A binder for this site has to cover an exposed patch of mostly nonpolar side chains on β-strands while also satisfying the charged and polar groups in and around it, which are costly to take out of water without a partner. The target is the dimerization domain of a bacterial pyridine nucleotide-disulfide oxidoreductase, and the binder is a nanobody.

Target sequence: MCSSDLSAMPAVVFTDPQAATVGLTEAQARIQGIKADSRTLSLENVPRALANFETAGFIKLVVEKESGRLIGAQILAPEAGEMIQTAVLAIRNRMTVQALADQLFPYLTLVEGLKLCAQTFSKDVKQLSCCAG

Starting nanobody: QVQLQESGGGLVQPGGSLRLSCAASGFTLSQFNNYWVRQAPEKGLEWVSVIDESKDTQYYADSVKGRFTVSRDNAKNTLYLQMNSLKPEDAAQYYCAKDGGDDESGGFGVRGQGTQVTVSS

A model of the two together, with the target as the first chain:
Amino acid sequence: MCSSDLSAMPAVVFTDPQAATVGLTEAQARIQGIKADSRTLSLENVPRALANFETAGFIKLVVEKESGRLIGAQILAPEAGEMIQTAVLAIRNRMTVQALADQLFPYLTLVEGLKLCAQTFSKDVKQLSCCAG
Amino acid sequence: QVQLQESGGGLVQPGGSLRLSCAASGFTLSQFNNYWVRQAPEKGLEWVSVIDESKDTQYYADSVKGRFTVSRDNAKNTLYLQMNSLKPEDAAQYYCAKDGGDDESGGFGVRGQGTQVTVSS
């Protein structure tokens, strides 16, 4: 029951597309003395967004650099408010971004983009596999 | 204490240009992603543009891509939206916003009073 529980509170703005956030930005992490890293994936690289012709937006994941632990997420996407809950749970359960990248996600969903973004911490975006677990 | 002040709106002919400004006080814009959103009459809020904390990431709604440019001057704590080739469909109240967090703003969605852009005669 510390301030970290409150920092895992998601926020959503119901714009079109939606904006949703949880946790820390890279700059906020730095102010707290946390060494952070981040990756941003354009929705142009998310197969469901392409299939729906709704590619305006992004998924950004922020990690603690040494441990790889997910500490923040910022999403602009048609279902960002639904997608952010996966990041909330990952942060609360102290998942690493590698663990997130290794999860099975429902194929051809917007939330699968979180897995794809997580993979960019170890892969070039050109090397992303839409069908590999 | 936390405030965003939009300015620079006005009446312009189709094809014209405007530059919107958003001055922030009580917090530092570069700690957050910063957004431009707009609302036309009888419509919901529409996302227009975003610039991230490092200024490396800038995205635009398809309807404005190639015509609008978002930027931020960190020293002035001010966000800008350069709007070129304006269309009647761009007429709206424009707001700047930041994403949420555990700051004095109460976490989410701080925006100002907005500035009106009117296109046509």
């Amino acid at each position: 029951m510390c301030s970290s529980d409150l920092s895992a509170m998601p926020a959503v703005v119901f714009t079109d597309p939606q904006a949703a956030t949880v946790g820390l930005t890279e700059a906020q992490a730095r102010i707290q003395g946390i060494k952070a890293d981040s990756r941003t994936l354009s929705l142009e690289n998310v197969p469901r967004a392409l299939a729906n012709f709704e590619t305006a937006g992004f998924i950004k994941l922020v990690v603690e650099k040494e441990s790889g632990r997910l500490i923040g997420a910022q999403i602009l996407a048609p279902e960002a408010g639904e997608m952010i809950q996966t990041a909330v749970l990952a942060i609360r359960n102290r998942m690493t971004v590698q663990a997130l990248a290794d999860q099975l996600f429902p194929y051809l969903t917007l939330v699968e983009g979180l897995k794809l973004c997580a993979q960019t911490f170890s892969k070039d975006v050109k090397q992303l596999s839409c069908c590999a677990g | 204490q936390v405030q965003l002040q939009e300015s620079g709106g006005g009446l312009v002919q189709p094809g014209g240009s405007l530059r919107l400004s958003c001055a922030a006080s009580g917090f530092t814009l570069s700690q957050f992603n910063n957004y431009w959103v707009r609302q036309a009459p009888e419509k919901g809020l529409e996302w227009v543009s975003v610039i991230d904390e490092s200024k490396d990431t800038q995205y635009y709604a398809d309807s404005v891509k190639g015509r609008f440019t978002v930027s931020r001057d960190n020293a002035k704590n001010t966000l800008y939206l350069q709007m070129n080739s304006l269309k009647p469909e761009d007429a709206a109240q424009y707001y700047c916003a930041k994403d949420g967090g555990d700051d004095e703003s109460g976490g989410f969605g701080v925006r100002g009073q907005g500035t009106q852009v009117t296109v046509s005669s």

Residues are numbered sequentially along each chain, not by an antibody scheme. At the start, the nanobody's framework residues V37, L45 and W47 lie along the target loop from T15 to P17. CDR1 meets a target helix at Q28 and I31, CDR2 reaches from the start of that helix to F58 and K60, and CDR3 rests on the strands at V13 and T21. All structures and outcomes here are computed, not measured, with each effect judged by comparing predicted interfaces.

Q: Round 1 makes the substitution E53D in CDR2. What does a shorter acid do?

A: The modelled interface improves, and this design becomes the running best. Like the glutamate, D53 forms a salt bridge with target K60 and hydrogen bonds to the backbone of E26 and A27. It adds a hydrogen bond to target T25 and no longer holds its charge close to E26. The shorter side chain probably keeps the attraction while easing the repulsion.

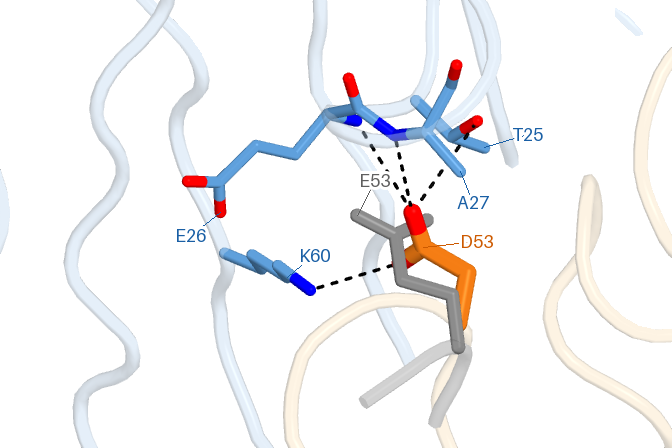
Close-up of E53D, with the old side chain in gray, the new one in orange, and target T25, E26, A27 and K60 in blue. Throughout, dashed lines are the polar contacts of just the one model drawn; the description keeps to bonds found in a majority of the models.

Q: What follows from N33F+G107E, in CDR1 and CDR3?

A: The pair improves the modelled interface, and both substitutions are carried forward. Binder N33 only grazes target Q74, whereas F33 lies against F58, K60 and Q74. Binder G107 has a marginal contact with target A11, and E107 has no lasting partner. The ring is the likelier contributor, since it can cover both an aromatic neighbour and a lysine's hydrocarbon stem, but this round does not separate the two changes.

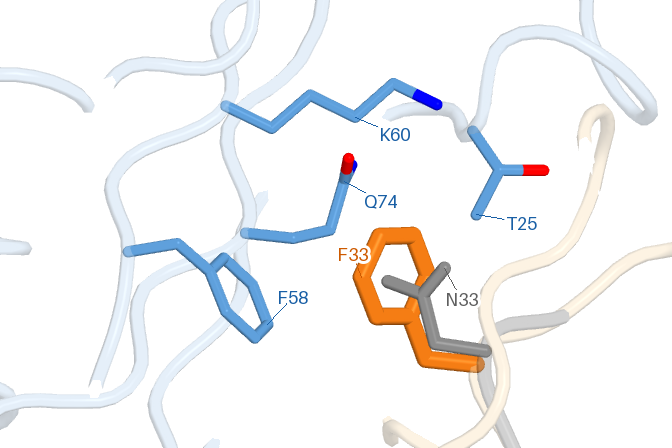
N33F is shown with target T25, F58, K60 and Q74.

Q: How does the design respond to two charged residues, F33D+Y59R, in CDR1 and CDR2?

A: The modelled interface deteriorates, so the running best stands. D33 trades the ring's packing for a salt bridge to target K60, while R59 still leans on target F58 as the tyrosine does. Binder K55 gains a hydrogen bond to target S38, but binder S54 loses its packing on E26 and its bond to K60. A further acid at this lysine may not repay the lost packing, though either substitution could be responsible.

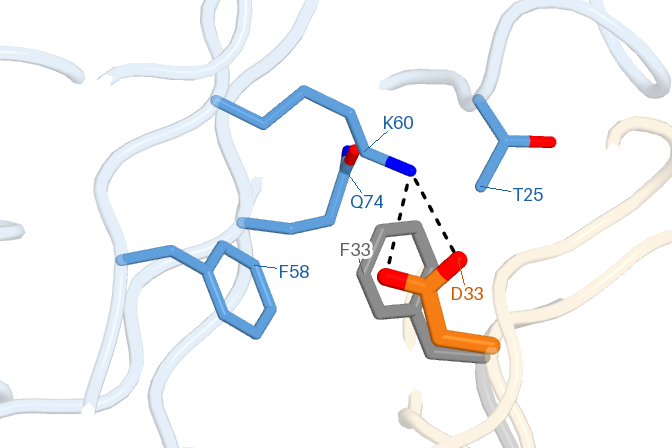
F33D appears beside target T25, F58, K60 and Q74.

Q: Round 4 combines Y59L+G101S, in CDR2 and CDR3. What is the result?

A: The modelled interface is about the same, and neither is kept. Leucine preserves the contact with target F58, and binder position 101 exchanges faint contacts with target T21 and G23 for one with A11. Binder V50 leaves target F58 and S54 leaves E26, while binder F33 gains packing on T25 and D99 a hydrogen bond to T21. These shifts may cancel out.

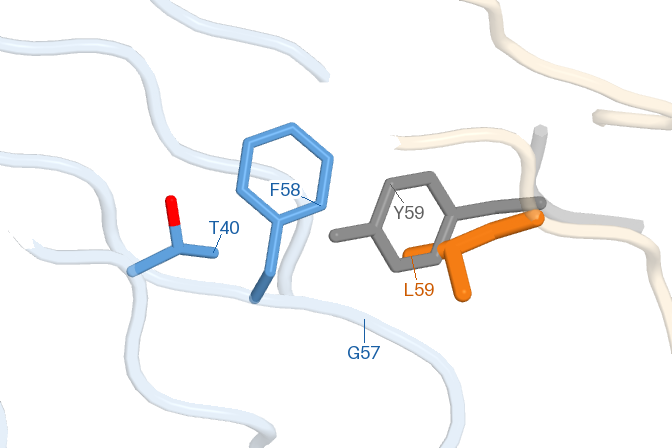
Y59L is drawn with target T40, G57 and F58.

Q: And Y59I on its own?

A: Here the modelled interface deteriorates sharply, and tyrosine stays. I59 still touches target F58, and binder F33 gains T25, but binder V50 loses F58 and S54 loses E26. Much the same happens with leucine, so the contacts do not explain the size of the drop. Isoleucine's branch next to the backbone may fit poorly here.

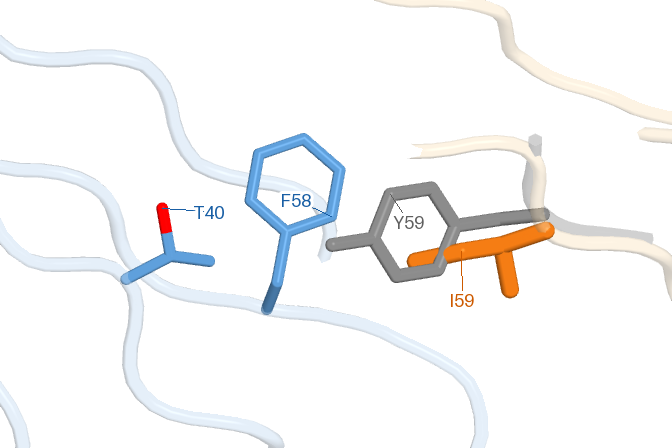
Y59I is seen next to target T40 and F58.

Q: What comes of F32V+F108W, a smaller side chain in CDR1 and a larger one in CDR3?

A: There is no clear change in the modelled interface, and the pair is set aside. Binder F32 rests on target Q28, whereas V32 only skims T25 and Q28. Binder F108, which touches target A11 in the running best, gives way to a tryptophan on V12 and V13. A loss could be offsetting a gain, or both could matter little.

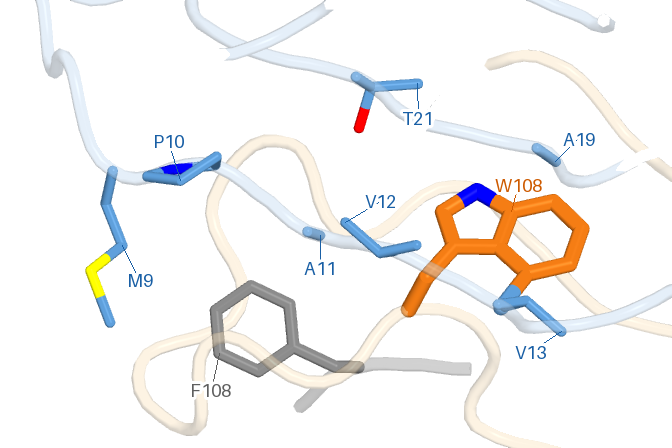
F108W is shown among target residues including A11, V12, V13 and A19.

Q: Round 7 adds a hydroxyl to the CDR1 ring with F32Y. How does it fare?

A: The modelled interface holds level, and F32 remains. The tyrosine gives up the packing against target Q28 and only brushes T25 and Q28, which suggests that this packing is worth little.

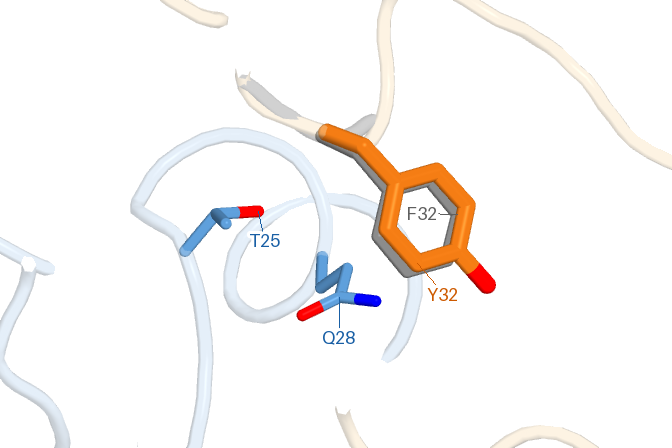
F32Y appears with target T25 and Q28.

Q: What if the ring is removed, with F32S?

A: This leaves the modelled interface much as it is, and the running best is unchanged. Serine loses target Q28 and makes only a glancing contact with T25. With large and small side chains faring alike, binder position 32 seems to carry little of the interface.

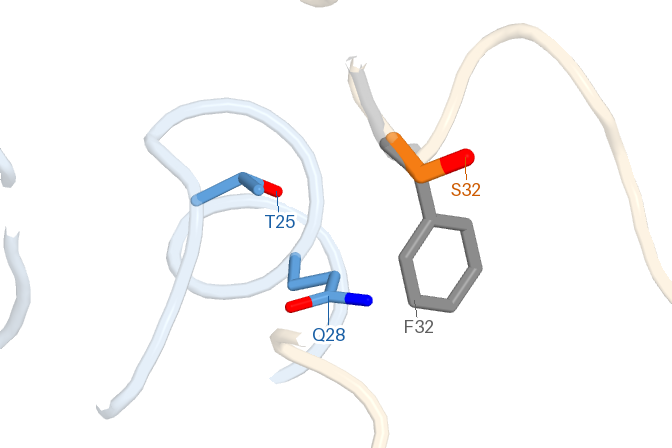
F32S is drawn beside target T25 and Q28.

Q: What does D99N, an amide for an acid in CDR3, do?

A: The modelled interface neither improves nor deteriorates, so the substitution is dropped. Both residues sit against target T21 and are similar in size and shape. Removing the charge while keeping a polar group appears to make little difference.

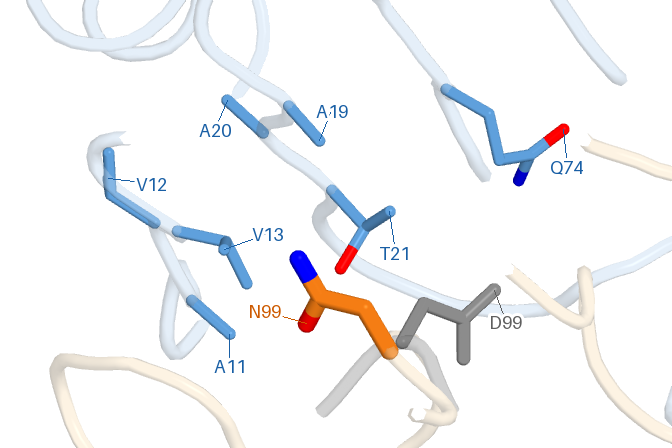
D99N is shown with target residues including A11, V13, A19 and T21.

Q: Round 10 brings Y35M+D103N, in CDR1 and CDR3. What happens?

A: The modelled interface comes out about even, and neither is retained. Binder Y35 contacts target A19, and the flexible methionine reaches both A19 and V13. Binder D103 just reaches target S7, while N103 has no stable contact. The extra nonpolar contact brings no evident benefit in this pairing.

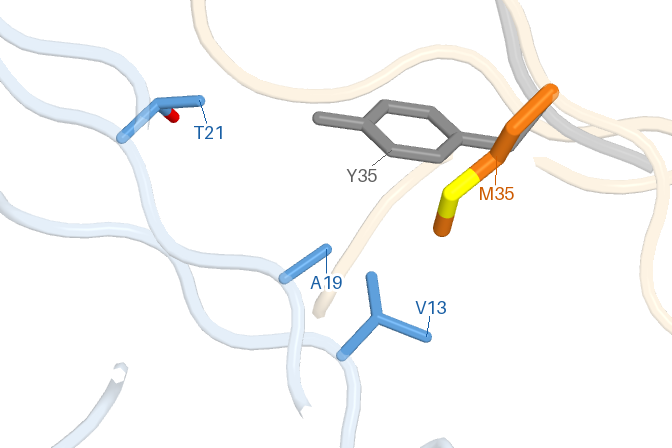
Y35M is seen with target V13, A19 and T21.

Q: How do two aromatics in place of acids, D53F+D102Y in CDR2 and CDR3, affect the design?

A: They cause a large deterioration in the modelled interface and are discarded. F53 finds no steady partner, so the salt bridge to target K60 and the hydrogen bonds to T25, E26 and A27 all disappear. Binder D52 also ends up near the like charge of target E26. Y102 settles on target L6, where D102 only grazes Q28. Losing the polar network is the likely cause, although D53F is not tested alone.

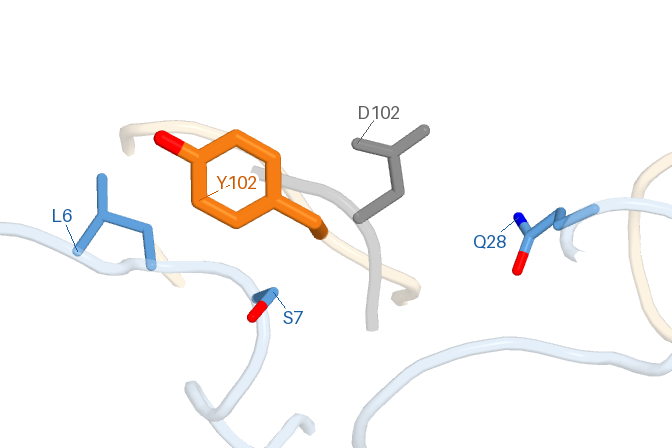
D102Y appears alongside target L6, S7 and Q28.

Q: What is the effect of trimming a CDR2 side chain with Y59A?

A: The modelled interface deteriorates, and Y59 is retained. Alanine no longer reaches target F58, and binder S54 loses its contacts with target E26 and K60. Some bulk against F58 seems useful, although the isoleucine result shows that touching it is not sufficient.

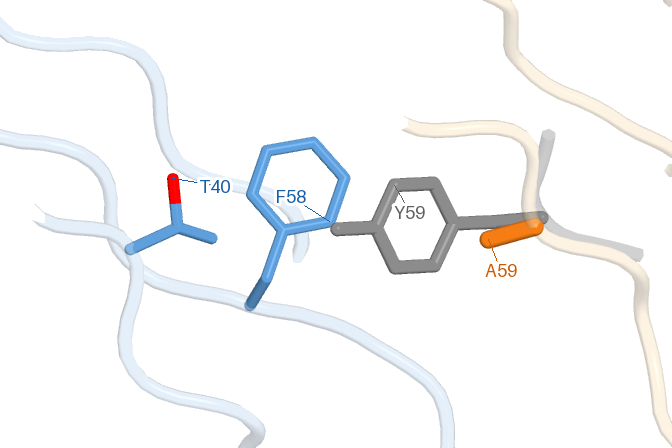
Y59A is drawn with target T40 and F58.

Q: Round 13 tries Q31S+F108W, in CDR1 and CDR3. Where does that leave the design?

A: The modelled interface is essentially unchanged, and so is the running best. S31 keeps the backbone hydrogen bond to target T25 and adds one to Q28, but loses the glutamine's packing on target I31. W108 extends the contact with target A11 to V13 and A19. In neither of its pairings does the tryptophan's wider reach yield a net gain.

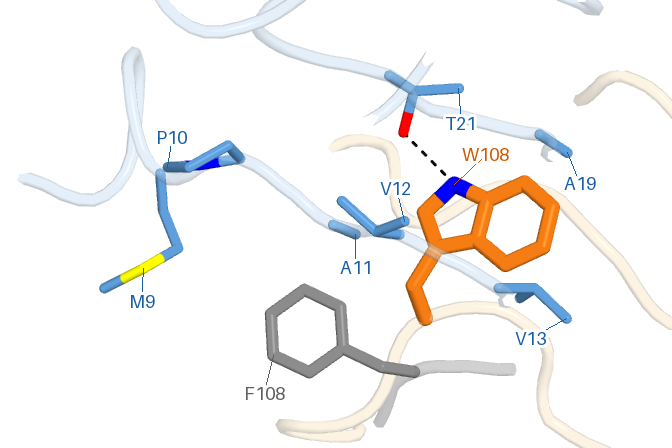
F108W is shown near target residues including A11, V13, A19 and T21.

Q: What about D103E+E107G, both in CDR3?

A: Little changes in the modelled interface, and the pair is not adopted. E103 loses the aspartate's faint contact with target S7, and binder position 107 has no steady contact either way. Because glycine returns without evident cost, N33F looks still more likely to account for the gain in round 2.

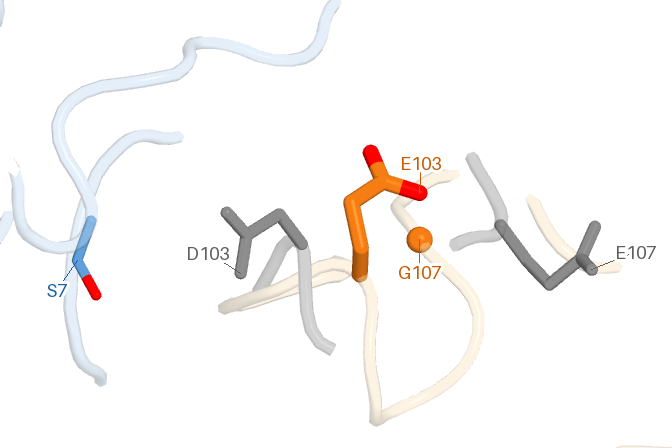
D103E+E107G is seen with target S7.

Q: How does S54L, from polar to nonpolar in CDR2, turn out?

A: The modelled interface stays about level, and serine is kept. Binder S54 touches target E26 and hydrogen bonds to E26 and K60, while leucine lies along the helix at E26, A27 and R30. The added packing may roughly repay the lost bonds.

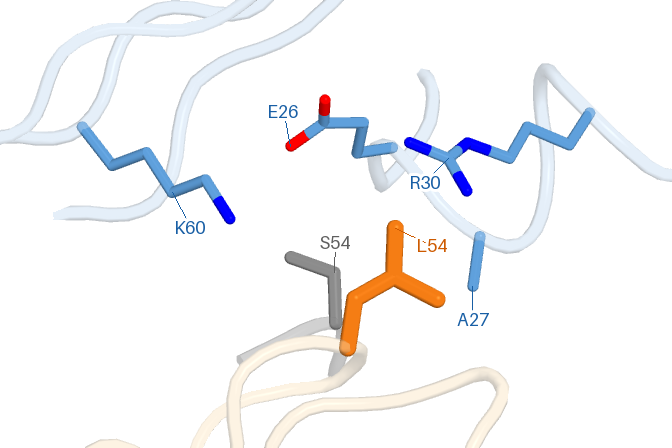
S54L appears with target E26, A27, R30 and K60.

Q: Round 16 makes D99I in CDR3. What does it do?

A: It improves the modelled interface and joins the running best. Where the aspartate contacts only target T21, isoleucine fits against A11, V13, A19 and T21. Since asparagine makes no difference here, the gain probably comes from covering this largely nonpolar patch with hydrocarbon, more than from removing the charge.

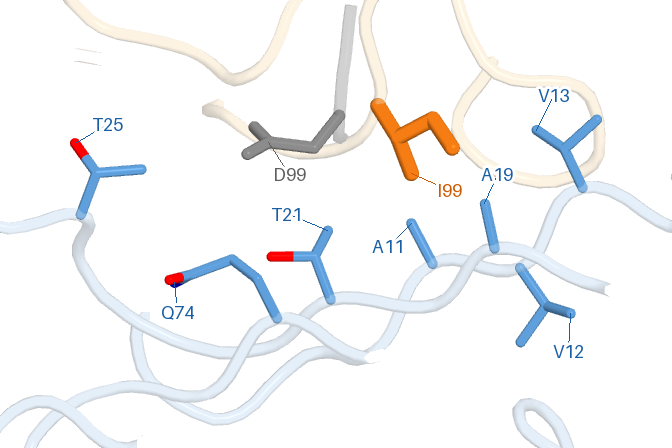
D99I is drawn among target residues including A11, V13, A19 and T21.

The best design overall is N33F+E53D+D99I+G107E. Its modelled interface is greatly improved over the start and is predicted with confidence.

Final nanobody: QVQLQESGGGLVQPGGSLRLSCAASGFTLSQFFNYWVRQAPEKGLEWVSVIDDSKDTQYYADSVKGRFTVSRDNAKNTLYLQMNSLKPEDAAQYYCAKIGGDDESGEFGVRGQGTQVTVSS

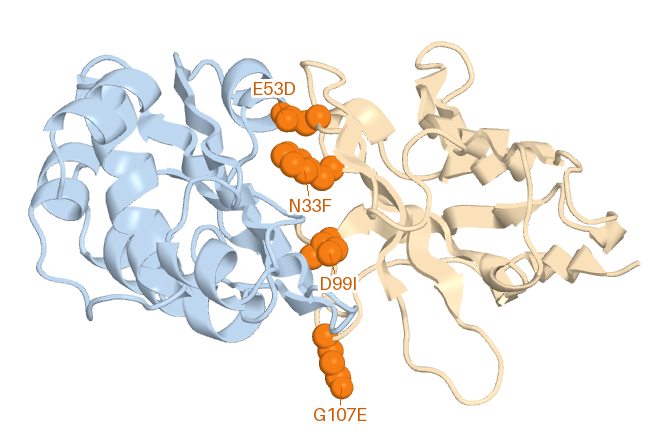
The whole final complex is shown with the target in pale blue, the binder in pale orange, and the side chains that differ from the start as orange spheres.

Against this target, the predictions favor a compact polar anchor with nonpolar packing beside it. The anchor is a short acid at binder position 53, which hydrogen bonds to target T25 and the backbone of E26 and A27, and shares K60 with binder D52. For packing, they favor an aliphatic residue such as isoleucine at 99, over target A11, V13, A19 and T21, and probably an aromatic ring at 33, against F58, K60 and Q74. Tyrosine at binder position 59 also covers target F58, with leucine tolerated in the one pairing tried. Framework residues V37, L45 and W47 hold the target loop in both the starting and final models, but no round tests them.

Binder positions 31, 32, 35, 54, 101, 103, 107 and 108 appear tolerant of the substitutions tried, many of them only in pairs. The predictions argue against isoleucine or alanine at 59 and, on the evidence of paired substitutions, against an acid at 33 or a bulky nonpolar ring at 53. They also suggest placing acids so that they reach target K60 without crowding E26.